Researcher: A tyrosine flanked by arginine and leucine marks a loop on our target, the glycine cleavage system H protein from Rozella allomycis.

The target sequence is: MWMNRFYQLNDIRNMRTIGRYLSTMLYTREHEWLQMLENNEAKIGITSYAQKALGDVVYVEIYSGKTVKQKESIGAVESVKAASDIYSPADGTIIEVNEKVVESPKLINDSPENEGWLCKLKVDPNFDSKMLMNEADYAKYCKGAKE

The starting antibody Fv is: VH: EVQLQQSGPELVQPGASVKISCKTSGYSLTDDVIHWVKQSHGKSLEWIGGIDTRDDETSYKQSFKDKATLTVDKSSSTAYMELNSLTSEDSAVYYCATDKPEYWGQGTLVTVSA VL: DILLTQSPAILSVSPGERVSFSCRASQSVLEYLHWFQQRINGSPRLLIEYASRSASGIPSRFSGSGSGTDFTLTINSVESEDIADYYCQQIFVLPLTFGSGTKLEIK

A model of the two together, with the target as the first chain:
């Protein structure tokens, strides 16, 4: 029975976050998302898939002001059962941390792809796109990872 | 068959407002974005803004933020754009378009008379 | 805003010739670029999505290539019905922007 795989694919497509349809979303294999904004800025967070795997988030640390290359750590998320490093989807400098998430880490569980954003990056426009997936490719990646 | 049917041509005076409708058929306007595009005579296309039909969230090009207002009536499958305080620079053809998949309306000519 | 520069402004070719349209972005848009055809008095028609994917119902003589900042639309063998204006559009970041267009004329 393939019910769990179909459920996961349907959940990803049906869990679109409010106010993000108009923005380009890119994804990493490590389950981070990058939302492209104006002026070479972007928001970074973790996907609904990632927050489900982590469970209840209790602590977030983001390295404010750090300049990073793609795949470098920008911080960590800690749940009741695990801790995970958060890796930058792109080259850039962390220019803002989401205070609401620092104050209430559960927001990552409740709204991972909208209000639960972790930080803003001032993006170097020459970043390498080969490591990033669009929404459709990410959905296929998540389906294949469960098999 | 999917169709986006826009309201007919408008001839209006400066300072007036106009509300253009974009009715969809053969397509469910419940989980998409409706884009609006301006094309002045002999010029390229210019994105005005878009509205997310799930939550009515809008985004506008900065130059249109005080000019255009986008709304959607899901019960009638109709999107609307209101243009206010019209000037001769607003004379153009205006298009609506869906996003997933992409369909375009036939265009609505707005002429602002001197 | 991302500026899309299309060149040339006018292409004039004979039927059966191969023609290429250029679109250059002021910064990388990855593969997030669409190509449109607009015939006189017509609405825009999507030809190519995401740089290289043909839209439904588009004749095989149309193809697209490129990524990043440099994009090309190609008509393998031009037909008289291809007389139109051609536009590129980036969909990578808001506001969405279109190129200035290239007019295709048939000799």

How do they meet?

Modeller: Every structure and binding change here is computed, not measured. With each chain numbered sequentially, that tyrosine is target Tyr21, contacted by heavy-chain Asp31, Val33 and Arg54. The light-chain loops cover target Leu22, Thr24 and the strand residues Leu26, Met36 and Glu38. Each step starts from the best design so far, the template.

Researcher: Heavy-chain Asp32→Ser + light-chain Val93→Thr + light-chain Leu94→Phe: keep or toss?

Modeller: Toss; predicted binding worsens sharply. In CDR-L3, Val93 rests against target Met36 and Leu94 against target Leu22, while heavy-chain Asp32 only grazes target Tyr21. Added polarity or bulk may spoil those hydrophobic contacts, but the variant has no reliable pose to check.

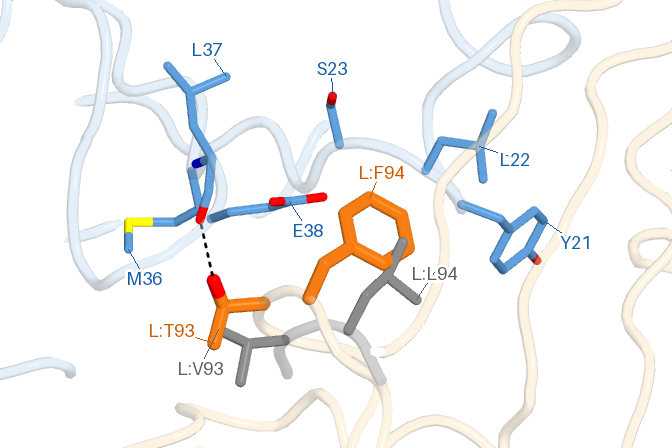
Light-chain Leu94→Phe + Val93→Thr, with old side chains gray, new ones orange and target residues, including Leu22 and Met36, blue. Here and below, any dashes link polar atoms that lie close in one sampled model; only those that persist from model to model count as bonds in the text.

Researcher: Will the target be bound less tightly after heavy-chain Arg54→Lys + light-chain Tyr32→Phe + light-chain Leu94→Ala?

Modeller: Yes, far less tightly in the prediction, with no dependable pose. Arg54 in CDR-H2 hydrogen-bonds to the target backbone at Arg16 and Thr17, and Tyr32 in CDR-L1 lies against target Thr24 and Leu26. Lysine may not reproduce those bonds, and alanine may fall short of target Leu22, but no substitution is isolated.

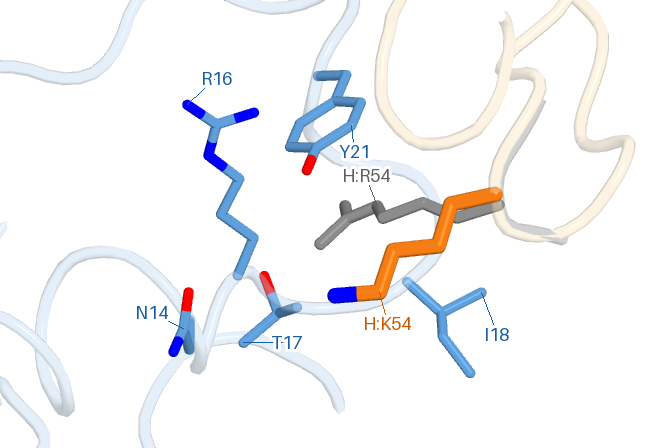
Heavy-chain Arg54→Lys, overlaid on the earlier pose near target Arg16, Thr17 and Tyr21.

Researcher: Does light-chain Ile91→Asn + Phe92→Leu disrupt association with the target?

Modeller: No, predicted association improves, and this becomes the template. In CDR-L3, Asn91 keeps isoleucine's backbone hydrogen bond to target Thr24 and adds backbone-to-backbone and side-chain bonding there; an amide suits threonine's hydroxyl. Leu92 retains target Met36 but gives up phenylalanine's contacts with Thr24 and Leu26.

As the pose shifts, light-chain Gln27 trades its hydrogen bond to target Asn40 for one to the Leu37 backbone. Target Glu38 loses light-chain Pro95 but gains light-chain Asp1 and Gln27. Either substitution could be responsible.

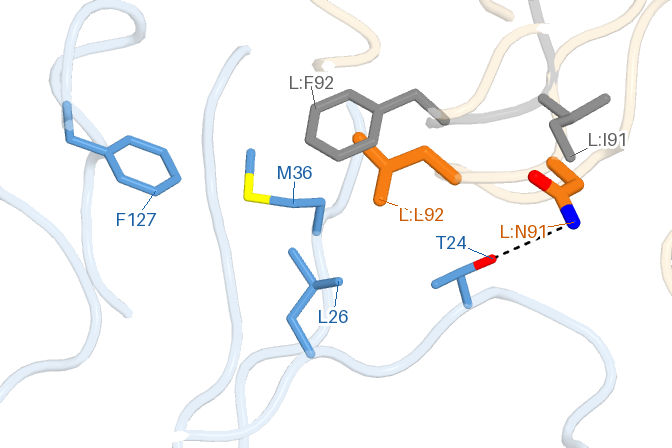
Light-chain Ile91→Asn + Phe92→Leu beside target Thr24, Leu26 and Met36.

Researcher: If the template acquires heavy-chain Asp99→Thr + light-chain Tyr32→Asp, which way does binding move?

Modeller: Steeply downward, the prediction says, and the pose is uncertain. Asp99 in CDR-H3 has no stable target contact. The likelier cause is replacing the tyrosine ring on target Thr24 and Leu26 with a short, charged group, a poor partner for leucine.

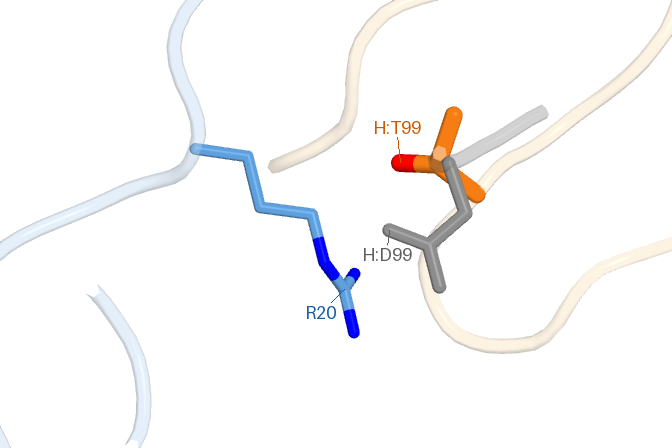
Heavy-chain Asp99→Thr, overlaid on the earlier pose near target Arg20.

Researcher: Would heavy-chain Ser59→Val + light-chain Leu30→Tyr + light-chain Tyr32→Asn be expected to raise or lower binding?

Modeller: Lower it greatly, by prediction. Ser59 in CDR-H2 touches target Leu22, while in CDR-L1 Leu30 meets target Phe127 and Ser129, and Tyr32 covers target Thr24 and Leu26. Enlarging one CDR-L1 side chain while shrinking the other may ruin the fit, though no trustworthy pose emerges.

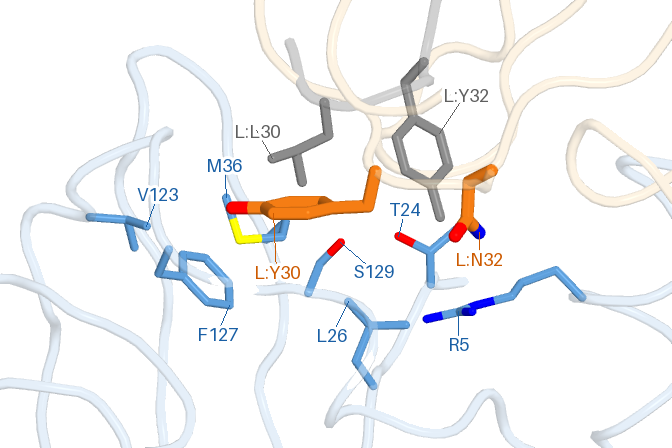
Light-chain Leu30→Tyr + Tyr32→Asn with target Thr24, Leu26, Phe127 and Ser129.

Researcher: How does heavy-chain Asp32→Trp + heavy-chain Asp99→Glu + light-chain Leu94→Met stack up against the template?

Modeller: Ahead on predicted binding, so all three carry forward. The pose shifts, heavy-chain position 32 loses the salt bridge it makes with target Arg20 in the outgoing template, and neither new heavy-chain residue holds a contact. Met94 lies against target Leu22 and Ser23, as leucine does. Its flexible, unbranched side chain may fit better, but the contacts alone do not explain the gain.

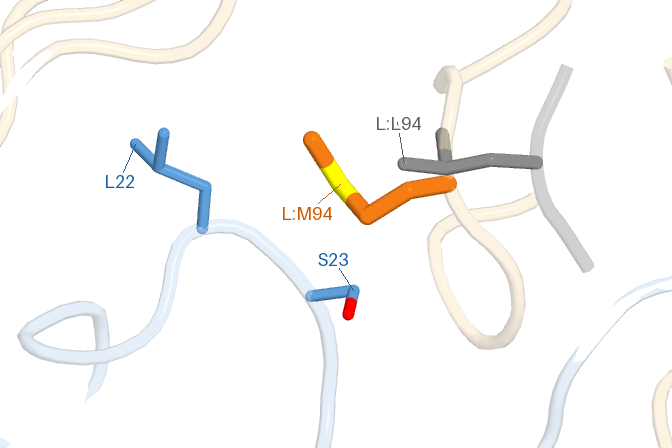
Light-chain Leu94→Met beside target Leu22 and Ser23.

Researcher: Heavy-chain Tyr27→Gly + light-chain Val93→Asn: keep or toss?

Modeller: Toss; modelled binding is much worse. Val93 sits against target Met36, Leu37 and Glu38, whereas polar asparagine only brushes that strand. Light-chain Asp1 and Gln27 lose their hydrogen bonds to it, with Gln27 returning to target Asn40. Heavy-chain position 27 has no lasting contact either way, although glycine could loosen CDR-H1.

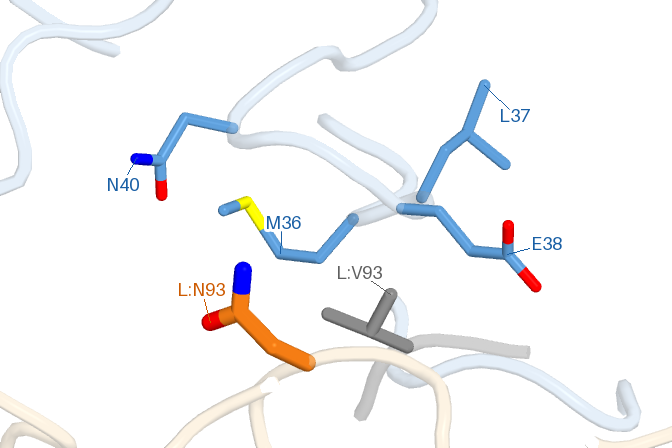
Light-chain Val93→Asn with target Met36, Leu37, Glu38 and Asn40.

Researcher: Will the target be held less tightly after heavy-chain Thr30→Ser + light-chain Arg53→Val?

Modeller: No, about equally tightly in the prediction, and the template stays. The pose shifts, but these CDR-H1 and CDR-L2 positions make no persistent target contact before or after, which probably explains their tolerance.

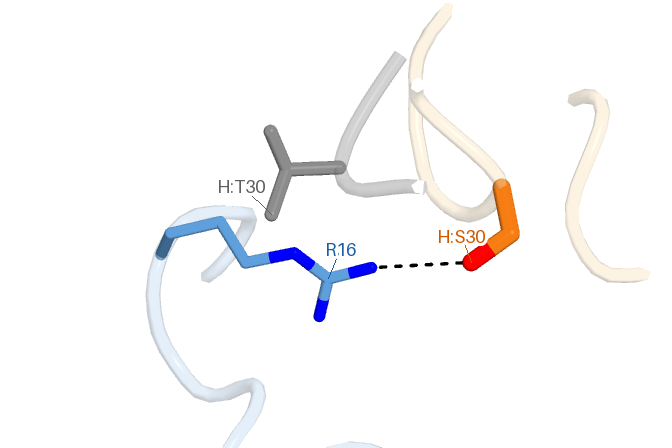
Heavy-chain Thr30→Ser near target Arg16, with the old binder overlaid on the new pose.

Researcher: Does heavy-chain Val33→Ile + light-chain Tyr32→Phe + light-chain Val93→Asn disrupt association?

Modeller: Yes, predicted association is badly disrupted, leaving no reliable pose. Val33 in CDR-H1 nestles against target Gly19, Arg20 and Leu22, where isoleucine may be too large. Light-chain position 32 also loses its hydroxyl and position 93 its hydrophobic character, so there are several possible causes.

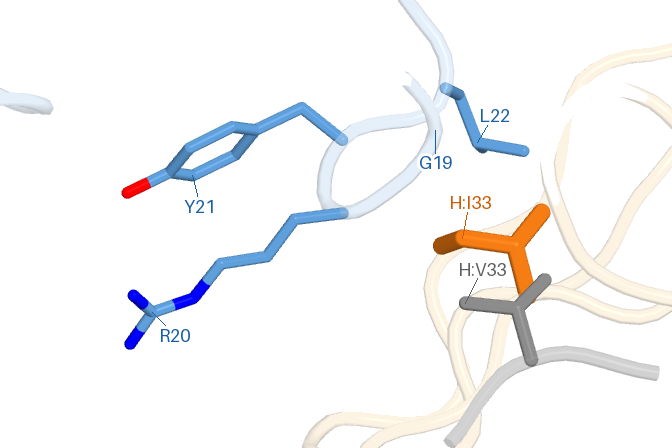
Heavy-chain Val33→Ile beside target Gly19, Arg20, Tyr21 and Leu22.

Researcher: Suppose the template acquires heavy-chain Val33→Thr + heavy-chain Gly50→Arg + light-chain Tyr32→Phe. Where does binding go?

Modeller: Far downward, by prediction, with the pose unresolved. Gly50 in CDR-H2 skims target Leu22, so arginine could force bulk and charge against it, while threonine makes the Val33 contact more polar. Phenylalanine again accompanies a loss, but the missing hydroxyl cannot be singled out.

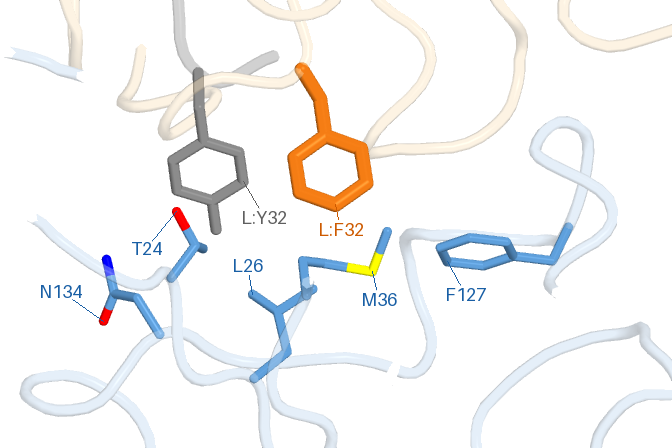
Light-chain Tyr32→Phe with target Thr24, Leu26 and Asn134.

Researcher: Should heavy-chain Ser59→Phe + light-chain Ser28→Gly raise or lower binding relative to the template?

Modeller: Lower it, according to the prediction. Phe59 presses on target Leu22, which serine only grazes in this template, and heavy-chain His35 joins it, but light-chain Met94 loses that leucine. The ring may displace a more useful contact. Light-chain position 28 swaps a faint touch on target Pro125 for one on Asn40, and glycine could also loosen CDR-L1.

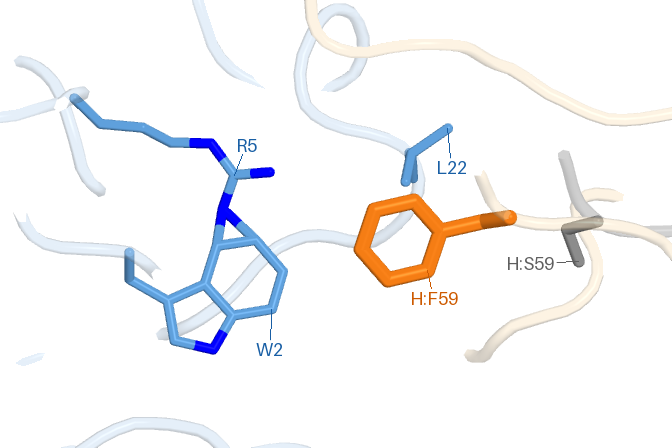
Heavy-chain Ser59→Phe with target Trp2, Arg5 and Leu22.

Researcher: How does light-chain Tyr32→Leu + Val93→Leu compare with the template?

Modeller: Far behind on computed binding, with no convincing pose. Both replacements are hydrophobic, which suggests that shape matters too: leucine offers neither the flat ring lying on target Thr24 and Leu26 nor valine's compact fit against target Met36, Leu37 and Glu38.

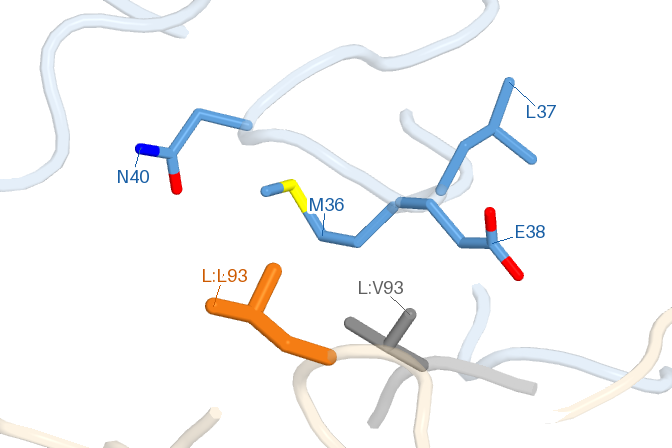
Light-chain Val93→Leu beside target Met36, Leu37 and Glu38.

Researcher: Light-chain Leu30→Tyr + Glu49→Met: keep or toss?

Modeller: Toss; predicted binding falls steeply. Framework Glu49 has no regular target contact, so suspicion falls on tyrosine crowding leucine's place against target Phe127 and Ser129. Without a dependable pose, that remains an inference.

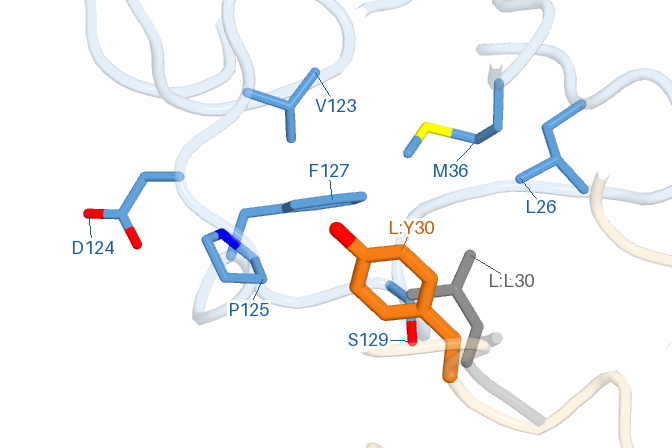
Light-chain Leu30→Tyr, overlaid on the earlier pose near target Phe127 and Ser129.

Researcher: Will the target be bound less tightly after heavy-chain Trp32→Asp + Glu99→Asp?

Modeller: No, about as tightly in the prediction, so the template is retained. Neither position holds the target before or after, despite a shifted pose. Because this undoes both heavy-chain substitutions that accompany light-chain Leu94→Met, it points to methionine as the source of that gain.

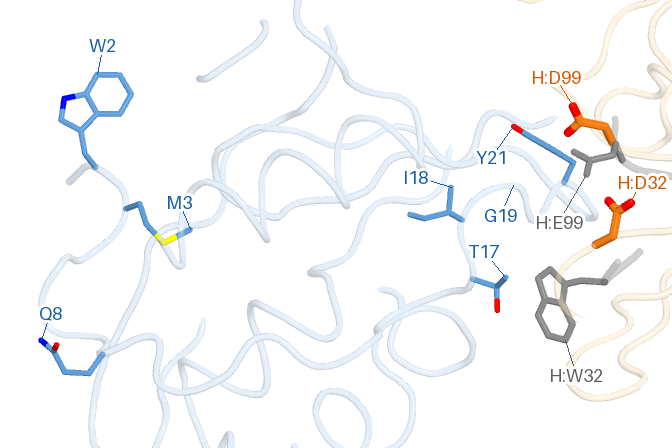
Heavy-chain Trp32→Asp + Glu99→Asp with target Thr17, Ile18, Gly19 and Tyr21.

Researcher: Does light-chain Glu49→Val + Asn91→Leu disrupt association?

Modeller: Yes, severely in the prediction, and no clear pose remains. Asn91 hydrogen-bonds to target Thr24 through its backbone in this template. Leucine has the same backbone, but its nonpolar side chain may seat the loop differently. An indirect effect from framework position 49 is also possible.

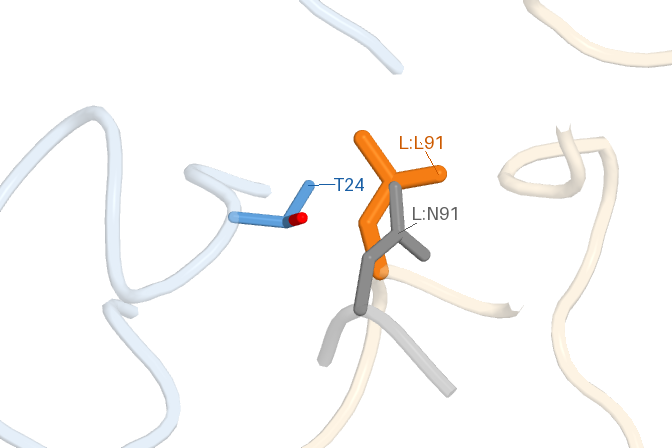
Light-chain Asn91→Leu beside target Thr24.

Researcher: If the template takes on heavy-chain Tyr27→Ser + heavy-chain Gly50→Ser + light-chain Tyr32→Val, which way does binding move?

Modeller: Sharply downward, as modelled. Valine still touches target Thr24 and Leu26, and contacts at the heavy-chain positions hardly change. However, the pose shifts, and light-chain Asp1 and Gln27 lose their hydrogen bonds to target Glu38 and Leu37. Light-chain Tyr50 gains packing on target Asn134, and light-chain Arg53 a salt bridge to target Asp137, apparently without compensating.

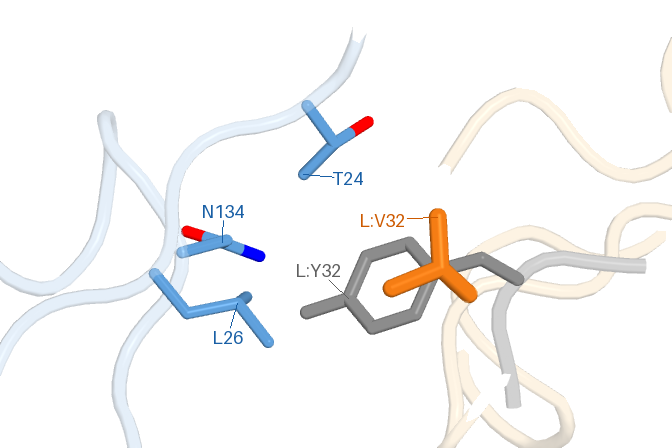
Light-chain Tyr32→Val with target Thr24, Leu26 and Asn134.

Researcher: Would heavy-chain Ile51→Trp + Ser59→Gln be expected to raise or lower binding?

Modeller: Raise it, by prediction, and both CDR-H2 substitutions are kept. Gln59 turns serine's glancing touch on target Leu22 into packing, while Trp51, like isoleucine, only skims it. In the shifted pose, heavy-chain His35 reaches target Leu22, and heavy-chain Asp52 meets target Tyr21 and Leu22. Glutamine may be flexible enough to share the leucine with light-chain Met94, though tryptophan could contribute by reshaping the loop.

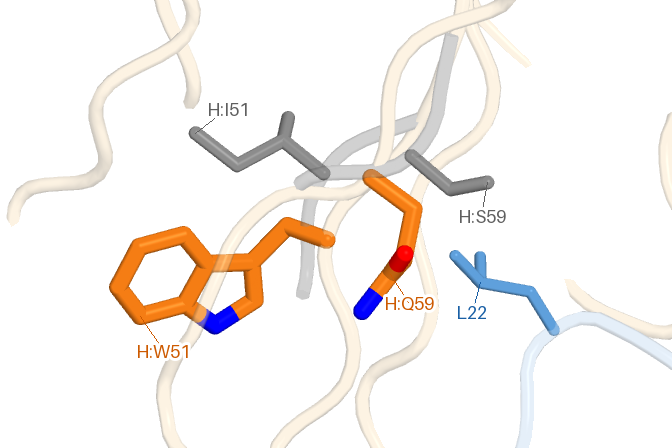
Heavy-chain Ile51→Trp + Ser59→Gln around target Leu22.

Researcher: Which design is best overall?

Modeller: That one, with a confidently modelled interface and far better predicted binding than the start. It carries heavy-chain Asp32→Trp + Ile51→Trp + Ser59→Gln + Asp99→Glu and light-chain Ile91→Asn + Phe92→Leu + Leu94→Met.

Its sequence is: VH: EVQLQQSGPELVQPGASVKISCKTSGYSLTDWVIHWVKQSHGKSLEWIGGWDTRDDETQYKQSFKDKATLTVDKSSSTAYMELNSLTSEDSAVYYCATEKPEYWGQGTLVTVSA VL: DILLTQSPAILSVSPGERVSFSCRASQSVLEYLHWFQQRINGSPRLLIEYASRSASGIPSRFSGSGSGTDFTLTINSVESEDIADYYCQQNLVMPLTFGSGTKLEIK

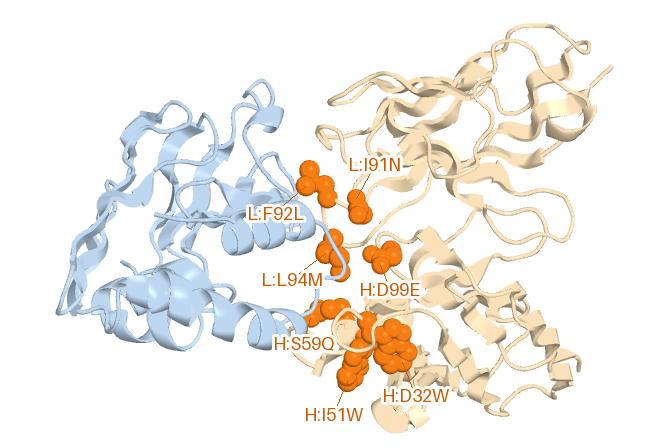
The final complex, with the target pale blue, the binder pale orange and side chains that differ from the start as orange spheres.

Researcher: What does this target want from a binder?

Modeller: The predictions favor surrounding target Leu22 with flexible light-chain Met94 and heavy-chain Gln59, alongside heavy-chain Val33, His35 and Asp52. Nearby, heavy-chain Arg54 hydrogen-bonds to target Tyr21 and forms a salt bridge with target Glu113.

Among the other light-chain residues, they favor polar Asn91 at target Thr24, aromatic Tyr32 over target Thr24 and Leu26, and aliphatic Leu30 against target Phe127 and Ser129. Along the target strand from Met36 to Glu38, they favor modestly sized hydrophobic Leu92 and Val93, with hydrogen bonds from light-chain Asp1 and Gln27.

They disfavor replacing light-chain Tyr32 or Val93, putting leucine at light-chain 91, and placing aromatic rings at light-chain 30 or 94 or heavy-chain 59. Those substitutions all come in combinations, so each warning is an inference from the pattern.